# A minibinder against 6-phosphogluconolactonase

We begin with an 89-residue minibinder that rests two helices, a loop and a strand against 6-phosphogluconolactonase from Ponticaulis sp. Every structure and binding outcome here is a prediction, with no measured affinity behind it.

The target's sequence: MAFDIQAYDNREALYDTAAHLVSDKLQQALLSGPATLLLSGGSTPSPVYQRLSDDPLDWTRVHVGLVDERWVENDHPASNERLVYETLLTGKAAEALFYPMKTPDADPGLAVPRLNKAYEPFNAPDVVILGMGPDGHTASWFPNATGLKEAMSPDAGERVAAINAAGAPVAGDYPDRMTITLPVVIRAKHVFLLITGDEKRDTLQAESANLPIHNLFDQMPGKIETLWAP

The starting binder: MNELLERLMKRVRSHLRRFPFRREEAEDFAREITDVLTYLLIDMGLPFRLRVEEGPDKDGNPDDFRARIILNLREADWERFYEELLKFR

This is the structural model for those sequences.
């Protein structure tokens, strides 16, 4: 299946456009109530978060959560929470209502019931920002990870799931993850996939690999806005 | 009391019995306090920011903070959160 990829001349153009589109969708959501936003970590979306930080939205009515999280303390360099503090929650957006994903439980599996309840505001989020790894993972849906089948089940009952990605080299030293589940992304009003570089584009376009990203697109035909720059 | 919360509180109480802390223990104590706060805030379903700032170790000014726990919570949520904390007096 051909992907509808919106290509930009350079990464700055991608970041500017993504920030504008996300702001526009959040403003639309604010017309009818609080807005809900789920964020991925990584270097690709970081410049978008920095631009949004000074956006004049009514951030006091914006609920911000994570797409996934490494099971590390929130001051750790690998923490997605730390990334969001350092990029989005610094300017005007510092007034946003942030929902952490890391708990004091020893492993993420133990935290699922409490976090599922705490993430109730994100049952059908207004905006989800996704990235993709070179292995075709998105969120913490790593190929062959323990817990992947449950997290990507269309019938998943919980909004969050525990993943162990010990067999996935891209996960590096942080295999224990908390992630949103596929049904959350399916219920989302606006889903953006932000990718850069030829490798990521080629991975996305290689549909025969049946990677987690391809499964997501199969479940959401025409519903994911894919923005790419070299 | 939840088993995880009881274990977290036991660690906090153990640290308090060793007060005053060695310098290296202040960060550990701050993490243990933040574990208790995080558990309660997530269990209550509240949005929050919670972080620990380490004090300056450059130039060694002993009057500067060693670890500062910073909690940002909606004004409307503070009374409710405070009442949960008082259950552990």
């Amino acid at each position: 299946m051909a992907f509808d990829i919106q290509a930009y001349d350079n990464r700055e153009a991608l970041y500017d456009t993504a920030a504008h589109l996300v702001s526009d969708k959040l403003q639309q959501a604010l017309l009818s109530g609080p807005a809900t936003l789920l964020l991925s970590g990584g270097s690709t979306p970081s410049p978008v978060y920095q631009r949004l930080s000074d956006d004049p939205l009514d951030w006091t009515r914006v609920h911000v959560g994570l797409v996934d999280e490494r099971w590390v303390e929130n001051d750790h360099p690998a923490s997605n929470e730390r990334l969001v503090y350092e990029t989005l929650l610094t300017g005007k957006a510092a007034e946003a209502l942030f929902y952490p994903m890391k708990t004091p439980d020893a492993d993420p599996g133990l935290a699922v019931p409490r976090l599922n309840k705490a993430y109730e505001p994100f049952n059908a989020p207004d905006v989800v920002i996704l990235g993709m790894g070179p292995d075709g993972h998105t969120a913490s849906w790593f190929p062959n990870a323990t817990g992947l089948k449950e997290a990507m089940s269309p019938d998943a009952g919980e909004r969050v799931a525990a993943i162990n990605a010990a067999g996935a080299p891209v996960a590096g030293d942080y295999p224990d993850r908390m992630t949103i589940t596929l049904p959350v992304v399916i219920r989302a009003k606006h889903v953006f996939l932000l990718i850069t570089g030829d490798e990521k584009r080629d991975t996305l376009q290689a549909e025969s690999a049946n990677l987690p990203i391809h499964n997501l697109f199969d479940q959401m035909p025409g519903k994911i806005e894919t923005l790419w720059a070299p | 009391m939840n088993e995880l919360l009881e274990r977290l509180m036991k660690r906090v109480r153990s640290h308090l019995r060793r007060f005053p802390f060695r310098r290296e223990e202040a960060e550990d104590f701050a993490r243990e306090i933040t574990d208790v706060l995080t558990y309660l805030l997530i269990d209550m379903g509240l949005p929050f920011r919670l972080r620990v700032e380490e004090g300056p170790d450059k130039d060694g000014n002993p009057d500067d903070f060693r670890a500062r726990i910073i909690l940002n919570l909606r004004e409307a949520d503070w009374e409710r959160f405070y009442e949960e904390l008082l259950k552990f007096r």

The binder's L4 and L8, on its first helix, and D35 and T38, on its second, gather around the target's P104. Further along, binder Y39, I42 and D43 lie against the target's R114. The binder's loop at P47 and F48 runs beside the target strand from L97 to Y99, and its own strand, starting at R49, reaches the target's Y85 and L89. Binder R31 forms a salt bridge with target D75.

Each candidate is built on the best design so far, the incumbent, and compared with it. Substitutions always refer to the binder.

## The loop and the second helix

According to the prediction, L4Y+P47M+F48I makes the binder far worse at holding the target. In the incumbent, L4 touches target P104 and D105, and P47 rests on target L97 and Y99. F48 lies against target P100 while its backbone hydrogen-bonds to that of target F98. The candidate has no reliable placement, so we cannot read new contacts. Losing a rigid proline and an aromatic ring may unsettle the loop, though the bulkier tyrosine could also contribute.

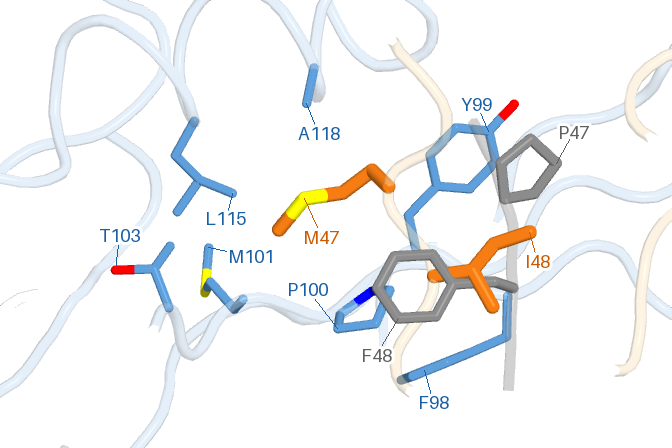
P47M and F48I, overlaid on the incumbent's pose near target F98, Y99 and P100, with old side chains gray, new ones orange and target residues blue. Throughout, dashed lines are the polar contacts of just the one model drawn; the text follows the consensus of the predictions, so the two can differ.

Consider Y39Q+D43E+L50E. Relative to the incumbent, predicted affinity is sharply lowered, and the binder's position becomes uncertain. Y39 and D43 both lie against target R114, so this candidate takes a ring away from that arginine and lengthens the acid beside it. L50 hydrogen-bonds through its backbone to target N74 and Y85. Glutamate has the same backbone, but may bring an unwelcome charge near the target's E81.

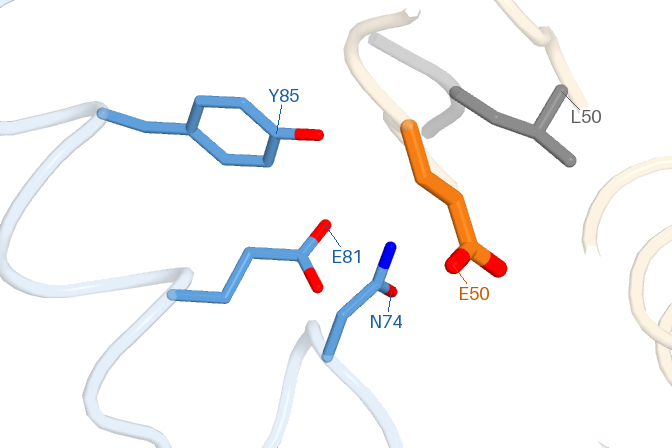
L50E, superimposed on the incumbent's pose, with target N74, E81 and Y85.

## Around the binder's N-terminus

As for N2D, the binder ends up binding better in the prediction. The asparagine only grazes target R114, whereas the aspartate forms a salt bridge with it. The two side chains are nearly the same size, so the likely source of the gain is a negative charge placed beside a positive one. N2D is carried forward in the new incumbent.

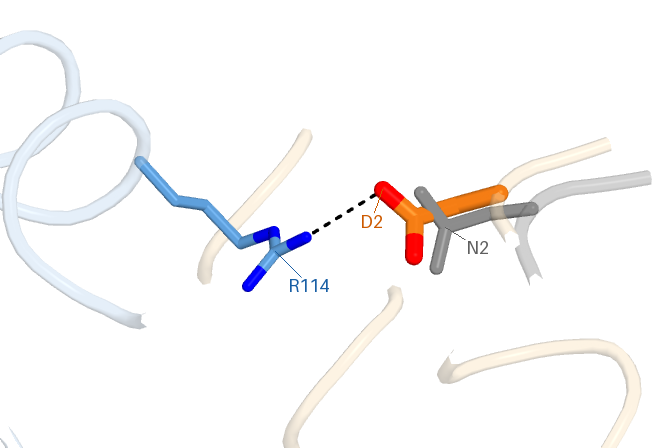
N2D beside the target's R114.

Now look at L5I+L37F+A67V, which is predicted to do essentially nothing to binding. These positions, on both helices and the second strand, make no lasting target contact before or after. Elsewhere, binder Y39 picks up packing on target P104 and hydrogen bonds to D105, and binder D35 no longer crowds the similarly charged target E73. Meanwhile, binder L4 and L8 lose their contacts with target D105 and P104, respectively. The shifts may simply cancel, and the incumbent stays.

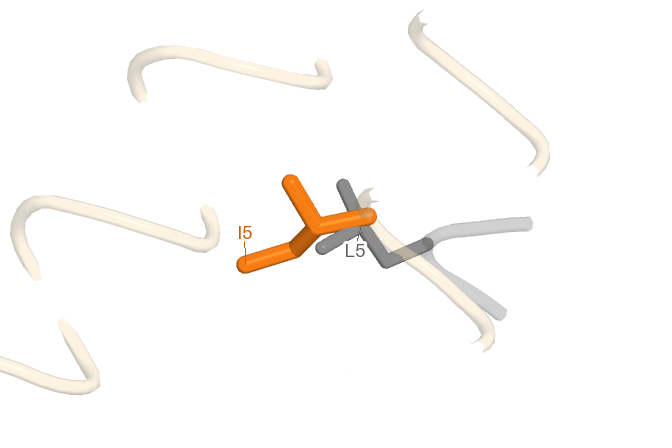
L5I, with no target residue near enough to draw.

## Across the face, from R114 to Y85

With D2E+P47W+R49M, predicted binding goes down steeply, and no trustworthy pose emerges. The incumbent's D2 pairs with target R114, and P47 sits on target L97 and Y99. R49 lays its long side chain across target Y85, L89 and F98 and hydrogen-bonds to the backbone of L89 and A94. Methionine is long too, but its side chain cannot donate those bonds. Tryptophan may overfill the proline's place, and glutamate shifts the reach of the charge. We cannot separate these effects.

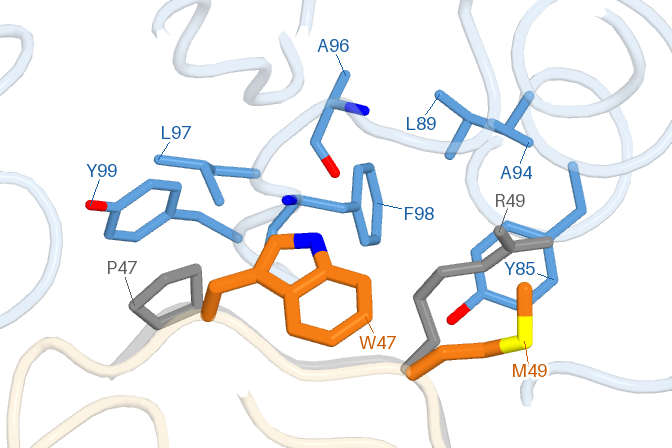
P47W and R49M, placed on the incumbent's pose, near target Y85, L89, A94, L97 and Y99.

Turning to L46A+L50K+R74Y, the binder is expected to bind much more loosely than the incumbent. L46 only brushes target Y99, the backbone of L50 bonds to target N74, and the binder's R74 leans on target L97. The candidate's placement is too uncertain to say what replaces these contacts. Position 50 has now taken each sign of charge, so perhaps the leucine's hydrophobic character matters, although other substitutions accompany it both times.

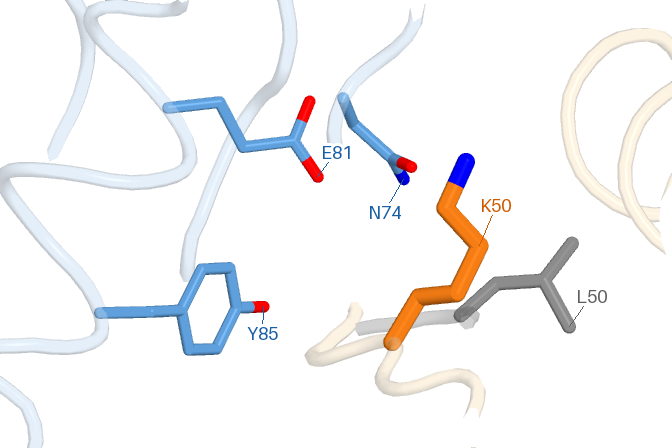
L50K with the target's N74, E81 and Y85.

The prediction is that L4F+I42E+P47R makes the binder much worse at holding the target, and no dependable pose is found. L4 touches target D105 in the incumbent, while I42 packs on target T103 and R114, and P47 on target L97 and Y99. A glutamate near R114 might look attractive, but it replaces a hydrophobic packing surface, and burying a charge is costly. Arginine at 47 invites a similar objection.

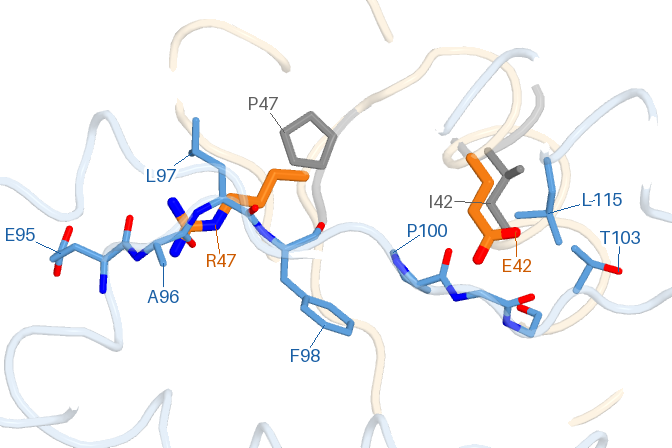
I42E and P47R, overlaid on the incumbent's pose, among target L97, F98, P100, T103 and L115.

Consider L4D+R31K+D43N. The computed affinity is greatly lowered, again without a credible pose. Aspartate at 4 would put an acid where leucine touches the target's acidic D105. Asparagine at 43 removes the charge that the incumbent uses in a salt bridge with target R114. Lysine at 31 keeps the charge that pairs with target D75, so on chemical grounds it seems the mildest of the three.

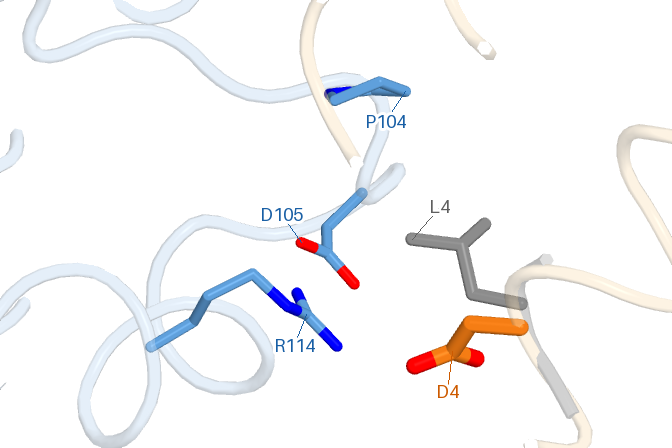
L4D, superimposed on the incumbent's pose, with target P104, D105 and R114.

As for L46K+R49Y+R74Y, the binder ends up with far weaker predicted binding. Here we can inspect the new contacts. Binder K46 still skims target Y99, and binder Y74 still rests on target L97. Tyrosine at 49 keeps target Y85 and F98 and adds E81, but it loses the packing on L89 and the hydrogen bonds to the backbone of L89 and A94. That makes position 49 the leading suspect: a stiff ring probably cannot reach those carbonyls as a flexible, basic side chain does.

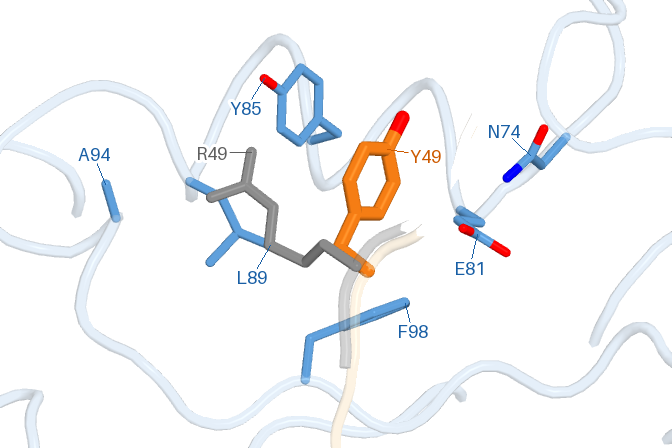
R49Y among the target's E81, Y85, L89, A94 and F98.

## The helices against P104 and T103

Look next at L8V, which is predicted to reduce binding. Leucine reaches target P104, while the shorter valine makes no lasting contact. Binder Y39 gains packing on P104 and hydrogen bonds to target D105, and binder D35 loses its close approach to target E73, yet these do not compensate. Because L5I+L37F+A67V loses the same leucine contact at no net cost, the contacts alone do not explain the result. Valine may also support the helix less well.

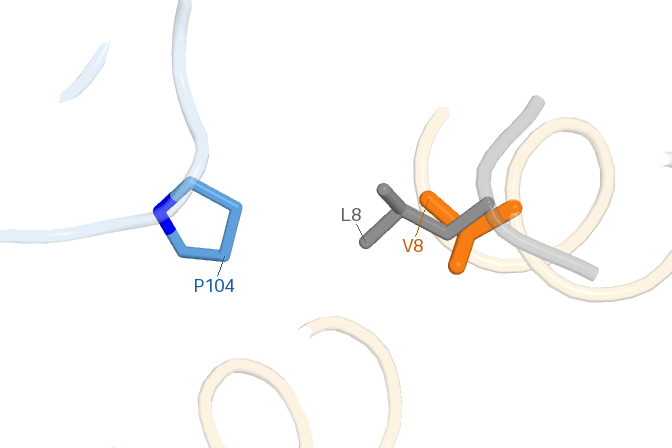
L8V beside the target's P104.

With I42P, modelled binding goes down drastically, and the binder has no settled pose. Isoleucine packs on target T103 and R114 from within the second helix. Proline has less reach and lacks the backbone NH that a helix needs, so it probably disturbs both the packing and the helix itself. This substitution comes alone, so the outcome belongs to position 42.

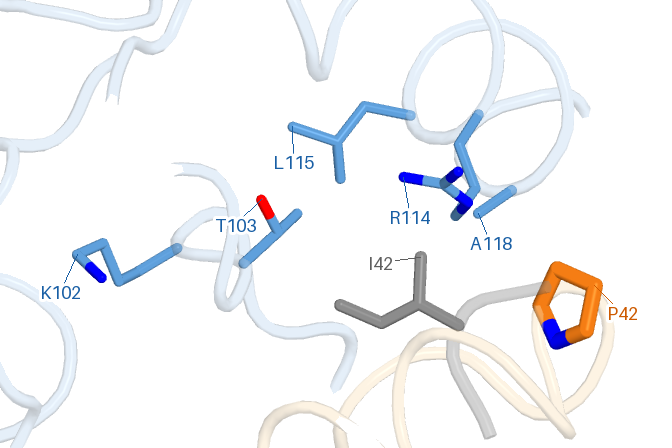
I42P, placed on the incumbent's pose, with target K102, T103, R114, L115 and A118.

## The strand and the outlying helix positions

For F48L+L50I+R74Q, we get a binder predicted to bind far more loosely, with no convincing placement. In the incumbent, F48 packs on target P100 and pairs backbones with target F98, L50 bonds to target N74, and binder R74 touches target L97. The first two substitutions look conservative, but they remove a flat ring and move a branch point. Shape may matter here as well as hydrophobicity, though the glutamine could share the responsibility.

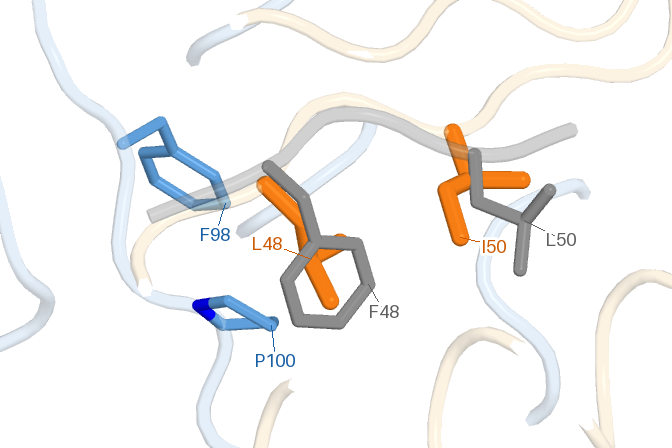
F48L and L50I with the target's F98 and P100.

According to the prediction, E3P+E32A+R51W makes the binder better at holding the target. None of the original residues makes a lasting target contact, and neither do the new P3 and A32 on the helices. W51, however, packs on target Y85 from the binder's strand. A broad aromatic ring against a tyrosine is a plausible source of the gain, but no candidate tests it alone. All three substitutions join N2D in the new incumbent.

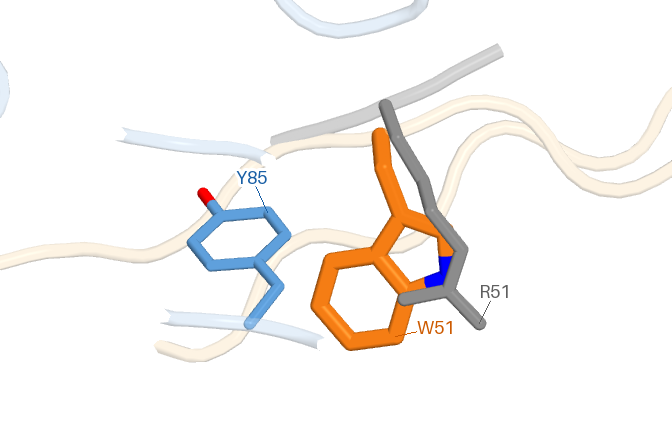
R51W beside the target's Y85.

Consider K10E. Predicted affinity is neither appreciably raised nor lowered. This position on the first helix has no persistent target contact as either lysine or glutamate, which probably explains why reversing its charge matters so little. We keep the incumbent.

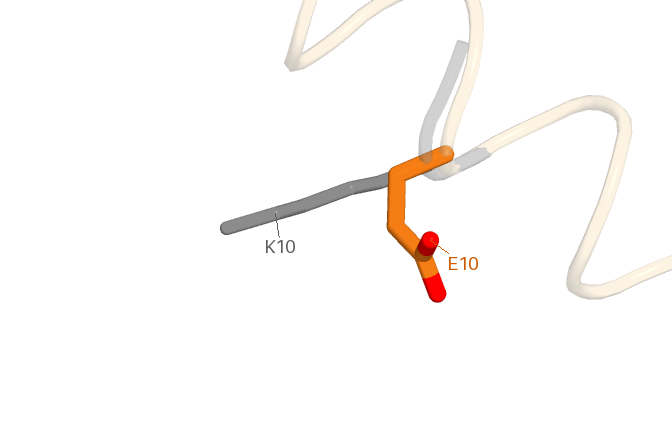
K10E, with no target residue within drawing range.

As for R31K+T34K+R49K, the binder ends up binding about as well as before in the prediction. The incumbent's R31 forms salt bridges with target E73 and D75, and lysine keeps only the one to D75. Binder position 34, previously out of steady contact, now pairs with target E73 and hydrogen-bonds to N74. K49 preserves the packing on target Y85, L89 and F98 and the bond to the backbone of A94, but loses the bond to L89. The gains may offset the losses, and the incumbent stands.

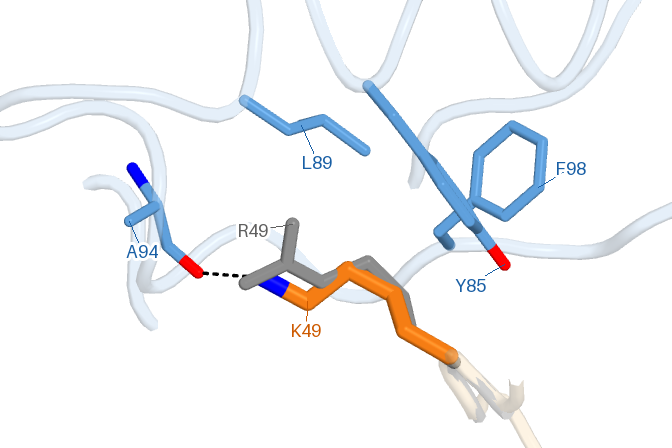
R49K among the target's Y85, L89, A94 and F98.

## The interface as a whole

The best design carries N2D+E3P+E32A+R51W. It is predicted to bind far better than the starting design, and its interface is modelled with confidence.

Its sequence: MDPLLERLMKRVRSHLRRFPFRREEAEDFARAITDVLTYLLIDMGLPFRLWVEEGPDKDGNPDDFRARIILNLREADWERFYEELLKFR

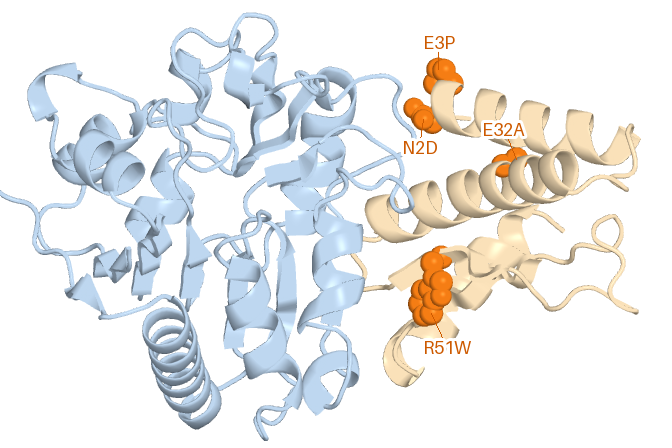
The whole final complex, with the target pale blue, the binder pale orange and the side chains that differ from the start as orange spheres.

So what does this target want? Around its R114, the predictions favor aspartate at binder position 2, alongside the existing D43, Y39 and hydrophobic I42. Around its P104, they favor keeping the leucines at binder positions 4 and 8. Along its strand, they favor keeping the binder's P47 and F48, with L50 and R74 nearby, although these are only tested in combinations.

At the target's Y85 and L89, the predictions favor a long, basic hydrogen-bond donor at binder position 49, and probably a large aromatic at 51. The target's acidic E73 and D75 suit a positive charge at binder position 31, with lysine at 34 as a possible partner.

They argue against proline at binder position 42 and valine at 8. Less directly, they argue against putting charges in place of hydrophobic interface residues, or giving up the hydrogen bonds from position 49 to the target's backbone.